Editing a nanobody against a polyketide cyclase

The target was a polyketide cyclase, with this sequence: MSKLKNNVEKLNALIREGKIREAFEKYYGDDVITQVNGNPPIHGKEANRKREVIFLQEIEKLNNAEINSVTFGGTEDNISMTEWAINIENKEGVKKIIYRVNVQHWKDNKIIDEKIYFCGDQKF

The starting nanobody, numbered sequentially along its chain, was: DVQLVESGGGVVQPGGSLRLSCVASGYDISNSKTGWYRQAPGKEREKVAHIFIFGVADYADSAKGRFTISRDESKNTVYLQMNSLRPEDTAAYYCRAVAFGKDAEYWGQGTLVTVSS

The predicted pose of the binder on its target:
């Protein structure tokens, strides 16, 4: 099993267990850059912590996160792509599913760049 | 089994202070939203404060500047420091946790706060 595959399996297991803080702190680099659908990127771990809390403030519950597929690649065995179905309840109690793909570039066992793709607006 | 046990309520004079504690068992406060709600007689239950992952807090307008939510992860406990208490703060105060997962919403049994002269 490649180091990439092992890291991705462990990261994704933490997320599916609801251990979002541990997953983020352990596997994301301090200088990580994230980007959603080509919007302006967010630089650094602290700014990304704030974005995560803003998301949690906009929903009422995070019910589960299911993996539809995982793919590995890159010439240096350094790219992973995970397809998620994320079940939430909005503040009106309405259940919604967020479908997205996280494309992660890894260096030294940390995510240094993550792009998140989904169709439509991320409204809840 | 998840349990939330509140303590620290009581009777206090206007302008006084109280510190509420919510001790959690069966879940980890560091990965969840935990907070305080209150319900005065004849009124709907309302949010007072939440603390989120990474330690970020938010507050209802009525609590801003007077109340501080905090946590001690080593004791799996969330606190509400209430200062400058007013008679309108009289209510039953409830700890609420929303963890990851379906049906992962938990409430304590409440602790009574009475502010009267």

All structures and changes in binding described here were predicted by computation, and none was observed in an experiment.

Trial 1 put isoleucine in place of Asn31 in the binder's CDR1, and the predicted effect was negative. In the template, meaning the best design so far, Asn31 lay against the target's Lys19 and hydrogen bonded to Glu22 and the backbone of Ile20 and Arg21. The edited binder could not be placed reliably on the target. An isoleucine side chain cannot form hydrogen bonds, which may explain the loss.

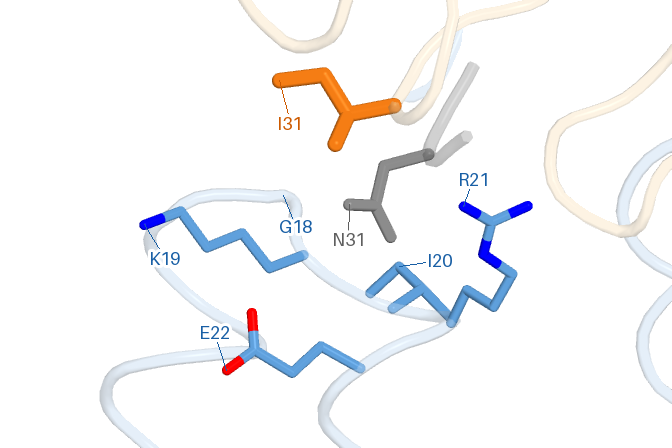
Isoleucine in place of Asn31 near the target's Lys19, Ile20, Arg21 and Glu22, with the old side chain gray, the new one orange and target residues blue. Here and below, any dashes link polar atoms that lie close in one sampled model; a bond that most other predictions lack is treated as absent in the text.

Trial 2 combined serine in place of Asn31 with valine in place of Phe100 in CDR3, for a strongly negative predicted effect. Phe100 had rested against the target's Arg16, Gly18, Leu62, Asn64 and Ala65. Both new side chains were shorter and may have fallen short of the old partners, but no dependable complex emerged, and the blame could not be divided between them.

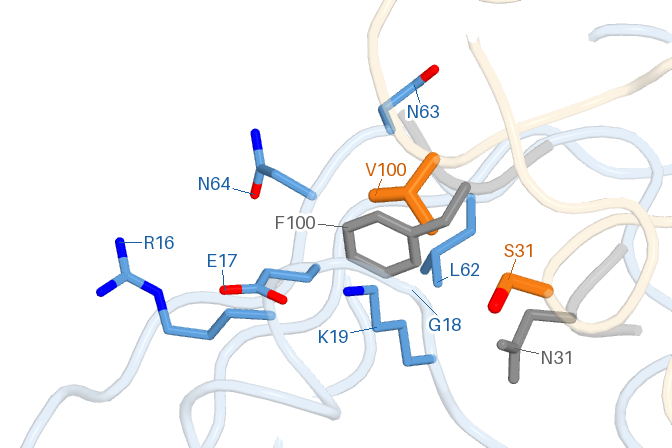
Serine in place of Asn31 and valine in place of Phe100, with the target's Arg16, Gly18, Lys19, Leu62 and Asn64.

In trial 3, isoleucine in place of Phe54 in CDR2 had a negative predicted effect. The ring had lain among Arg21, Phe24, Glu25, Arg49 and Glu52 on the target's helices, and without it the binding geometry was uncertain. A flat aromatic face can lie along arginine side chains, something a branched aliphatic group probably did less well.

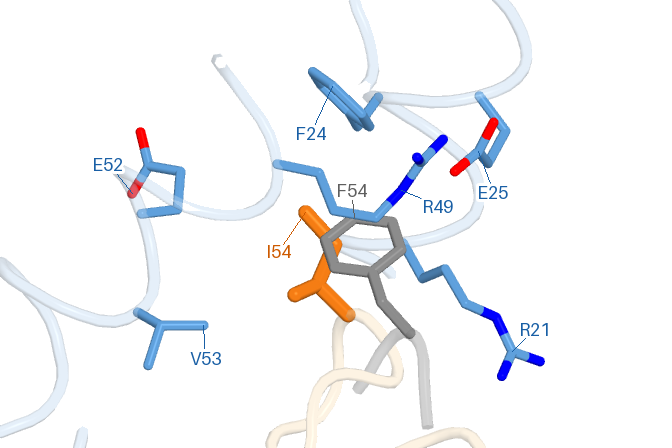
Isoleucine in place of Phe54, with the target's Arg21, Phe24, Glu25, Arg49 and Glu52.

Trial 4 tried lysine in place of Arg96 in CDR3. The predicted effect was large and negative. Arg96 had formed a salt bridge with Glu60 on a target strand, and the lysine variant yielded no trustworthy arrangement. Since the charge was unchanged, arginine's longer reach or its forked hydrogen-bonding tip may have been what mattered.

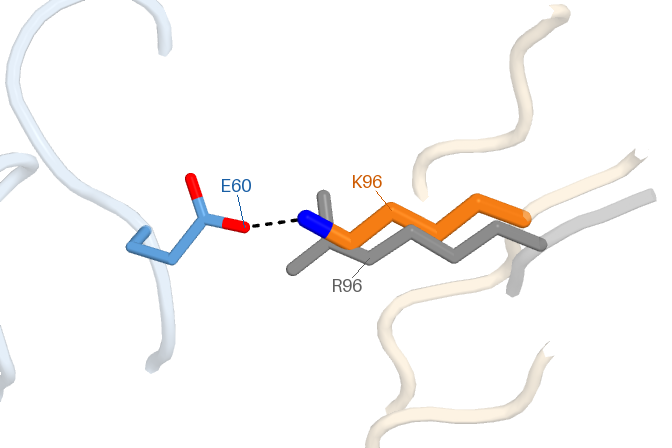
Lysine in place of Arg96, with the target's Glu60.

Tryptophan in place of Phe100, in trial 5, was negative in its predicted effect. The phenylalanine had fitted beside the target's Gly18 and Leu62, whereas the new contacts could not be established. The double ring may have been too bulky or awkwardly shaped for that space.

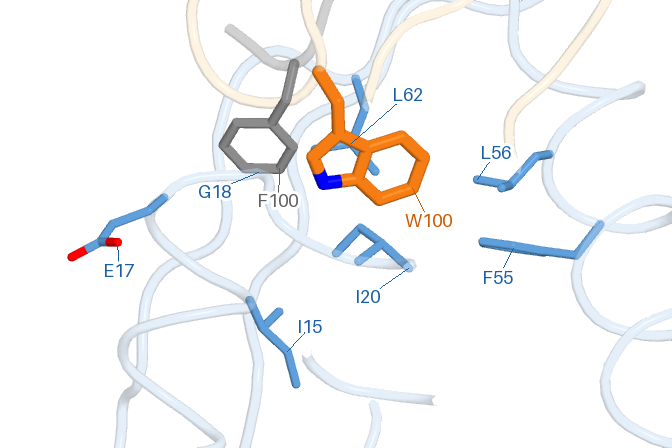
Tryptophan in place of Phe100, with the target's Gly18, Ile20, Leu56 and Leu62.

Trial 6 paired isoleucine in place of Phe52 in CDR2 with tyrosine in place of Phe100, and the predicted effect was strongly positive. Ile52 kept the old contacts with the target's Val53, Leu56 and Gln57. Tyr100 stayed against Gly18 but traded its predecessor's other partners for the hydrophobic Ile20 and Leu56. The binder's Ile53 gained contact with Arg21 and Val53, while its Asn31 lost the hydrogen bonds to Arg21 and Glu22.

Charges shifted too: the binder's Asp28 was no longer near the like-charged Glu22, though its Arg96 came near Lys61. Better hydrophobic packing was a plausible source of the gain, but neither edit was tested alone. Both entered the template.

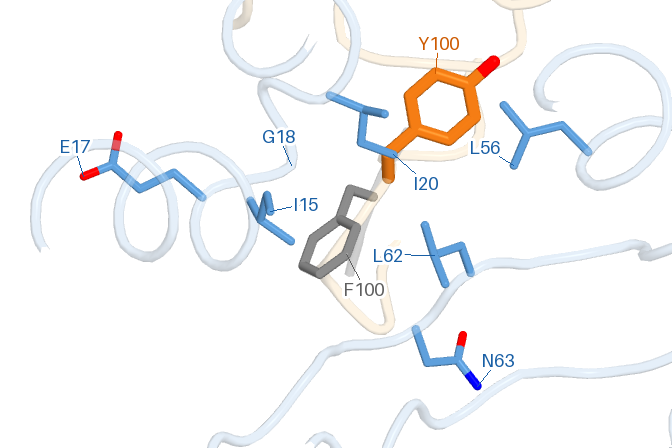
Tyrosine in place of Phe100, with the target's Gly18, Ile20, Leu56 and Leu62.

Trial 7 introduced leucine in place of Phe54 and gave a strongly negative predicted effect. In the new template the ring touched the target's Arg21, Phe24, Arg49 and Glu52, but with leucine no credible bound position was found. Together with the isoleucine result, this suggested that hydrophobicity alone did not satisfy the site.

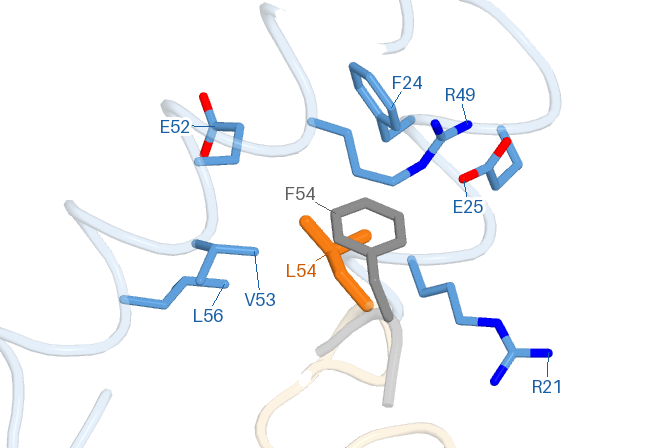
Leucine in place of Phe54, with the target's Arg21, Phe24, Arg49 and Glu52.

For trial 8, isoleucine in place of Lys102 in CDR3, the predicted effect was again strongly negative. The residue's backbone hydrogen bond to the backbone of the target's Asn63 survived. In CDR2, however, Ile52 lost touch with the target's Gln57, and Ile53 with Val53. A side chain branched close to the backbone might have altered how the loop sat, but the contacts did not clearly explain so large a loss.

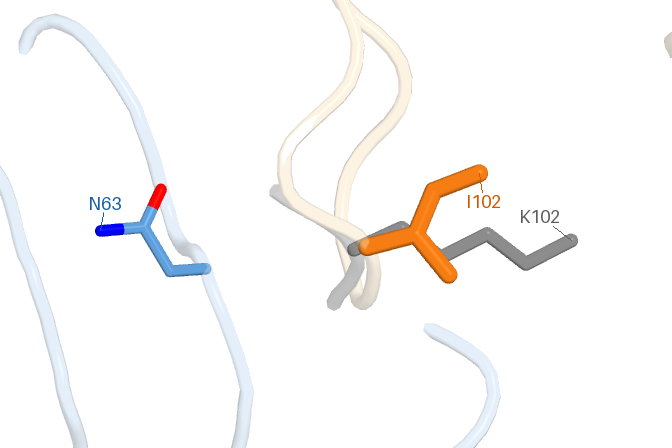
Isoleucine in place of Lys102, with the target's Asn63.

Trial 9 used aspartate in place of Glu105 in CDR3, with a neutral predicted effect. The shorter acid still formed the salt bridge with the target's Lys61, and the binder's Phe54 picked up contact with Glu25. The flexible lysine could presumably accommodate either length. The template kept Glu105.

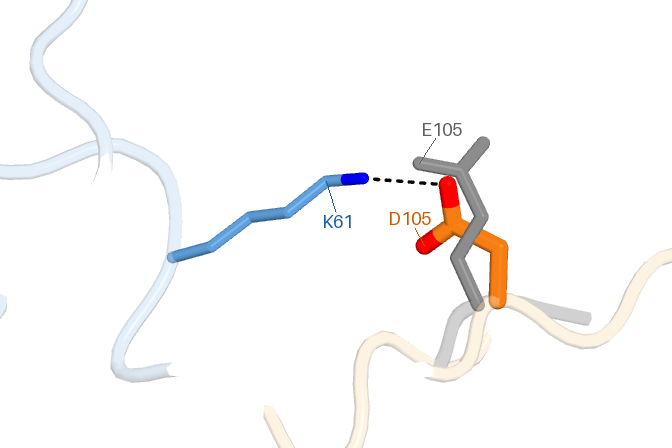
Aspartate in place of Glu105, with the target's Lys61.

With tyrosine in place of Phe54, trial 10 had a positive predicted effect. The ring remained against the target's Arg21 and Arg49, gave up Phe24 and Glu52, and now touched and hydrogen bonded to Glu25. Tyrosine probably suited this charged patch because it kept the aromatic face while offering the acid a hydroxyl. Elsewhere the binder's Tyr100 reached Leu62 and its Gly101 gained a backbone bond to Asn63, although Ile52 and Ile53 lost some packing. Tyr54 was carried forward.

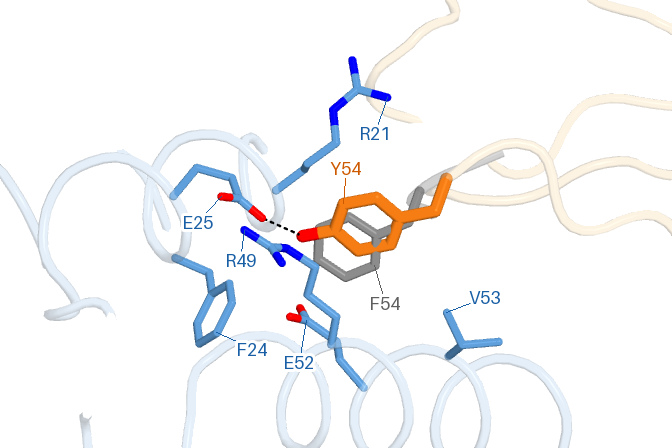
Tyrosine in place of Phe54, with the target's Arg21, Phe24, Glu25 and Arg49.

Trial 11 brought together glutamate in place of Ser30 in CDR1 and alanine in place of Tyr100. Their joint predicted effect was strongly negative. Where serine had only grazed the target's Arg21, glutamate lay against it and formed a salt bridge. Alanine, however, merely brushed Glu17, Gly18 and Leu62, where tyrosine had covered Gly18, Ile20, Leu56 and Leu62. The binder's Asp103 also lost its contact with Asn63 and its salt bridge with Lys95. Removing the ring seemed the likelier cause, though the paired edits left that unproven.

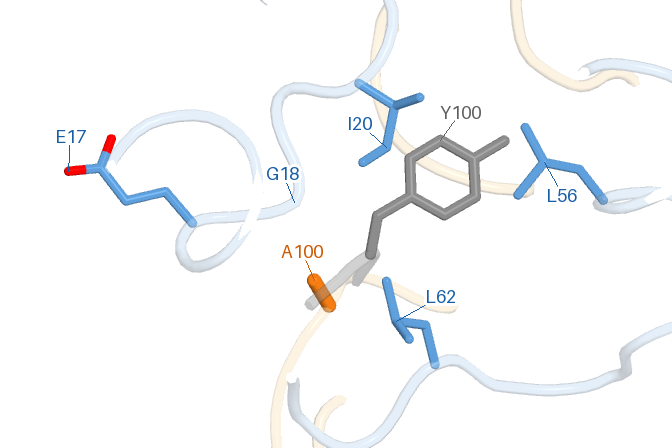
Alanine in place of Tyr100, with the target's Glu17, Gly18, Ile20, Leu56 and Leu62.

In trial 12, arginine in place of Tyr100 produced a large negative predicted effect. Arginine hydrogen bonded to the backbone of the target's Ile15 and touched Gly18, Leu62 and Asn64, but left Ile20 and Leu56. The binder also lost the backbone bond from Gly101 to Leu62 and the salt bridge from Asp103 to Lys95. A long, charged side chain was apparently a poor substitute for a ring on this hydrophobic surface.

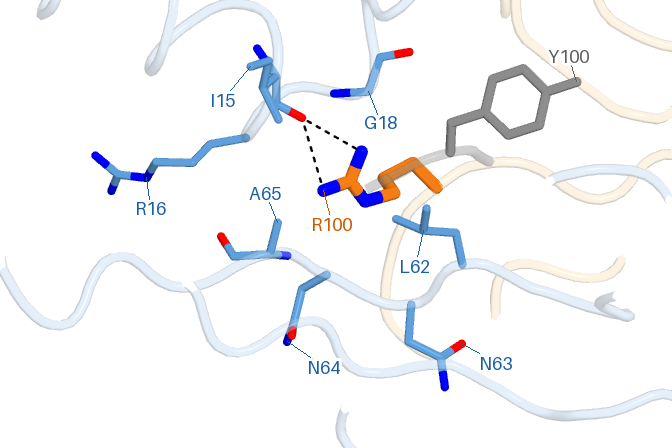
Arginine in place of Tyr100, with the target's Ile15, Gly18, Leu62 and Asn64.

Trial 13, tyrosine in place of Asp58 in CDR2, was neutral in its predicted effect. The aspartate had no lasting contact with the target, whereas tyrosine lay against Gln57, which also gained a hydrogen bond from the binder's His50. Meanwhile the binder's Lys33 and Lys47 came near the target's like-charged Lys91, and Gly101 lost its backbone bond to Asn63. These changes may have cancelled out, and the edit was not kept.

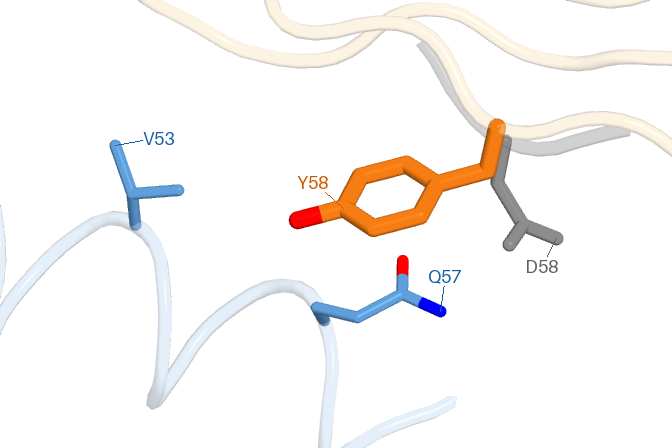
Tyrosine in place of Asp58, with the target's Val53 and Gln57.

Trial 14 placed aspartate in CDR2, in place of Gly55, and the predicted effect was positive. Neither residue held a steady contact with the target, and the only other difference was that the binder's Gly101 lost its backbone bond to Asn63. The contacts therefore did not explain the gain, although an influence on the shape or charge of the loop was conceivable. Asp55 joined the template.

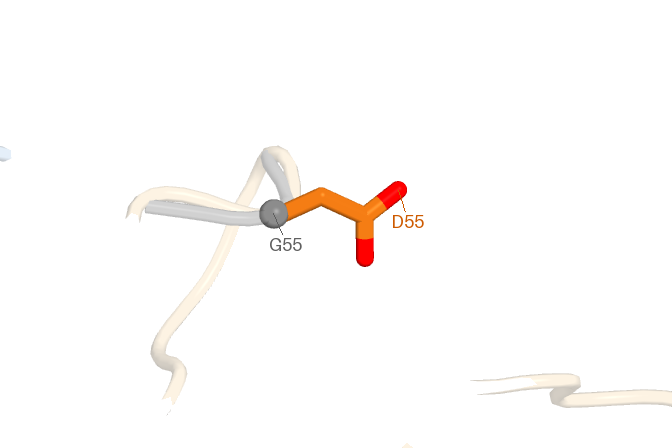
Aspartate in place of Gly55, with no target residue close enough to be drawn.

Trial 15 combined leucine in place of Ile52 with alanine in place of Val56, both in CDR2, and the predicted effect was neutral. Ile52 had only skimmed the target's Val53, Leu56 and Gln57, while leucine sat more firmly against Leu56 and Gln57. Alanine still touched Val53, and the binder's Asp58 gained a hydrogen bond to Gln57. This region seemed to tolerate a reshuffling of aliphatic side chains, and the template stayed unchanged.

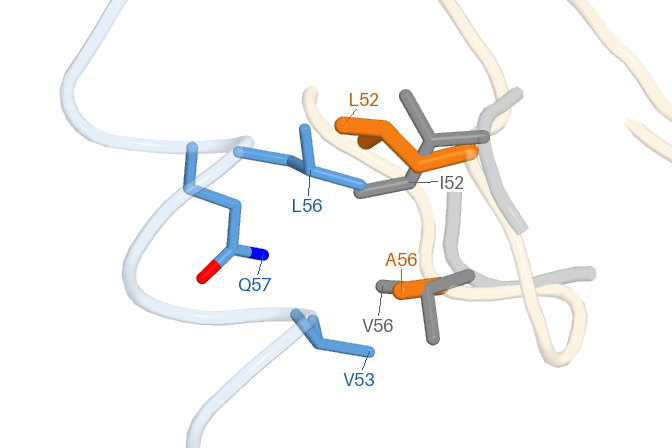
Leucine in place of Ile52 and alanine in place of Val56, with the target's Val53, Leu56 and Gln57.

Methionine in place of Tyr54, in trial 16, had a strongly negative predicted effect. It kept contact with the target's Arg21 and Arg49 and added Phe24 and Val53, but the hydrogen bond to Glu25 disappeared. Extra nonpolar contact apparently could not replace the ring and its hydroxyl, in keeping with the earlier isoleucine and leucine results.

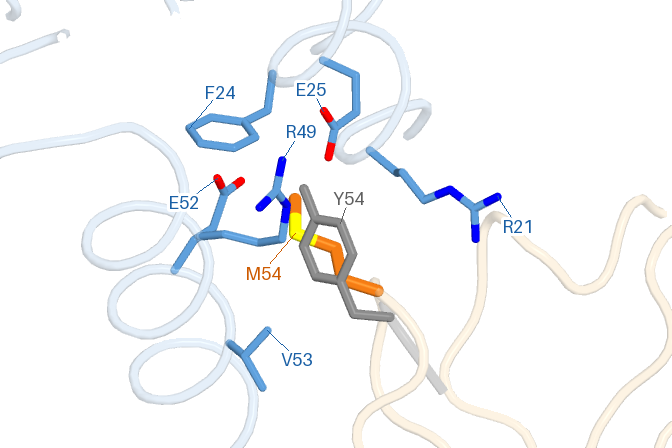
Methionine in place of Tyr54, with the target's Arg21, Phe24, Glu25, Arg49 and Val53.

The best design overall came from trial 14 and carried Ile52, Tyr54, Asp55 and Tyr100. Its modelled interface was well defined, and its predicted binding was far better than that of the starting nanobody. Its sequence was: DVQLVESGGGVVQPGGSLRLSCVASGYDISNSKTGWYRQAPGKEREKVAHIIIYDVADYADSAKGRFTISRDESKNTVYLQMNSLRPEDTAAYYCRAVAYGKDAEYWGQGTLVTVSS

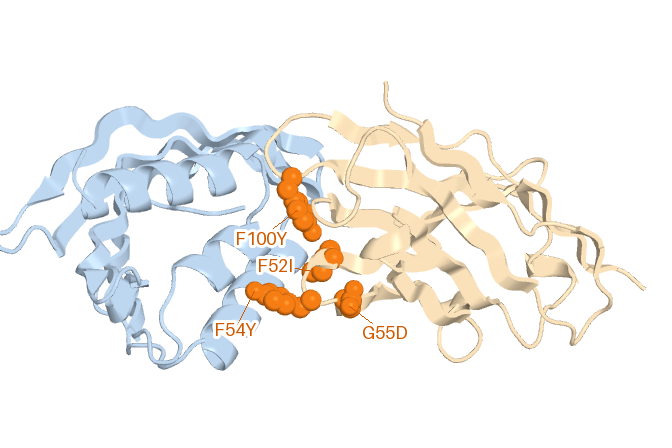
The whole final complex, with the target pale blue, the binder pale orange and the side chains that differ from the start as orange spheres.

The predictions favored a binder anchored by aromatic rings at positions 54 and 100. At 54, tyrosine did best, lying against the target's Arg21 and Arg49 and hydrogen bonding to Glu25, while isoleucine, leucine and methionine all fared poorly. At 100, they favored a single ring over the target's Gly18, Ile20, Leu56 and Leu62, with tyrosine arriving alongside Ile52. Tryptophan and arginine were disfavored there, as were the paired edits that included valine or alanine.

Around these anchors, the preferred design used aliphatic side chains at 53 and 56 against the target's helical Leu56 and Val53. It met the target's strand residues with Arg96 opposite Glu60, an acid of either length at 105 opposite Lys61, Asp103 opposite Lys95, and a backbone bond from Gly101 to Leu62. Aspartate was favored over glycine at 55 for reasons that remained unclear. The predictions argued against lysine at 96 and isoleucine at 31 or 102, and they gave no reward for added contacts that came at the expense of either ring.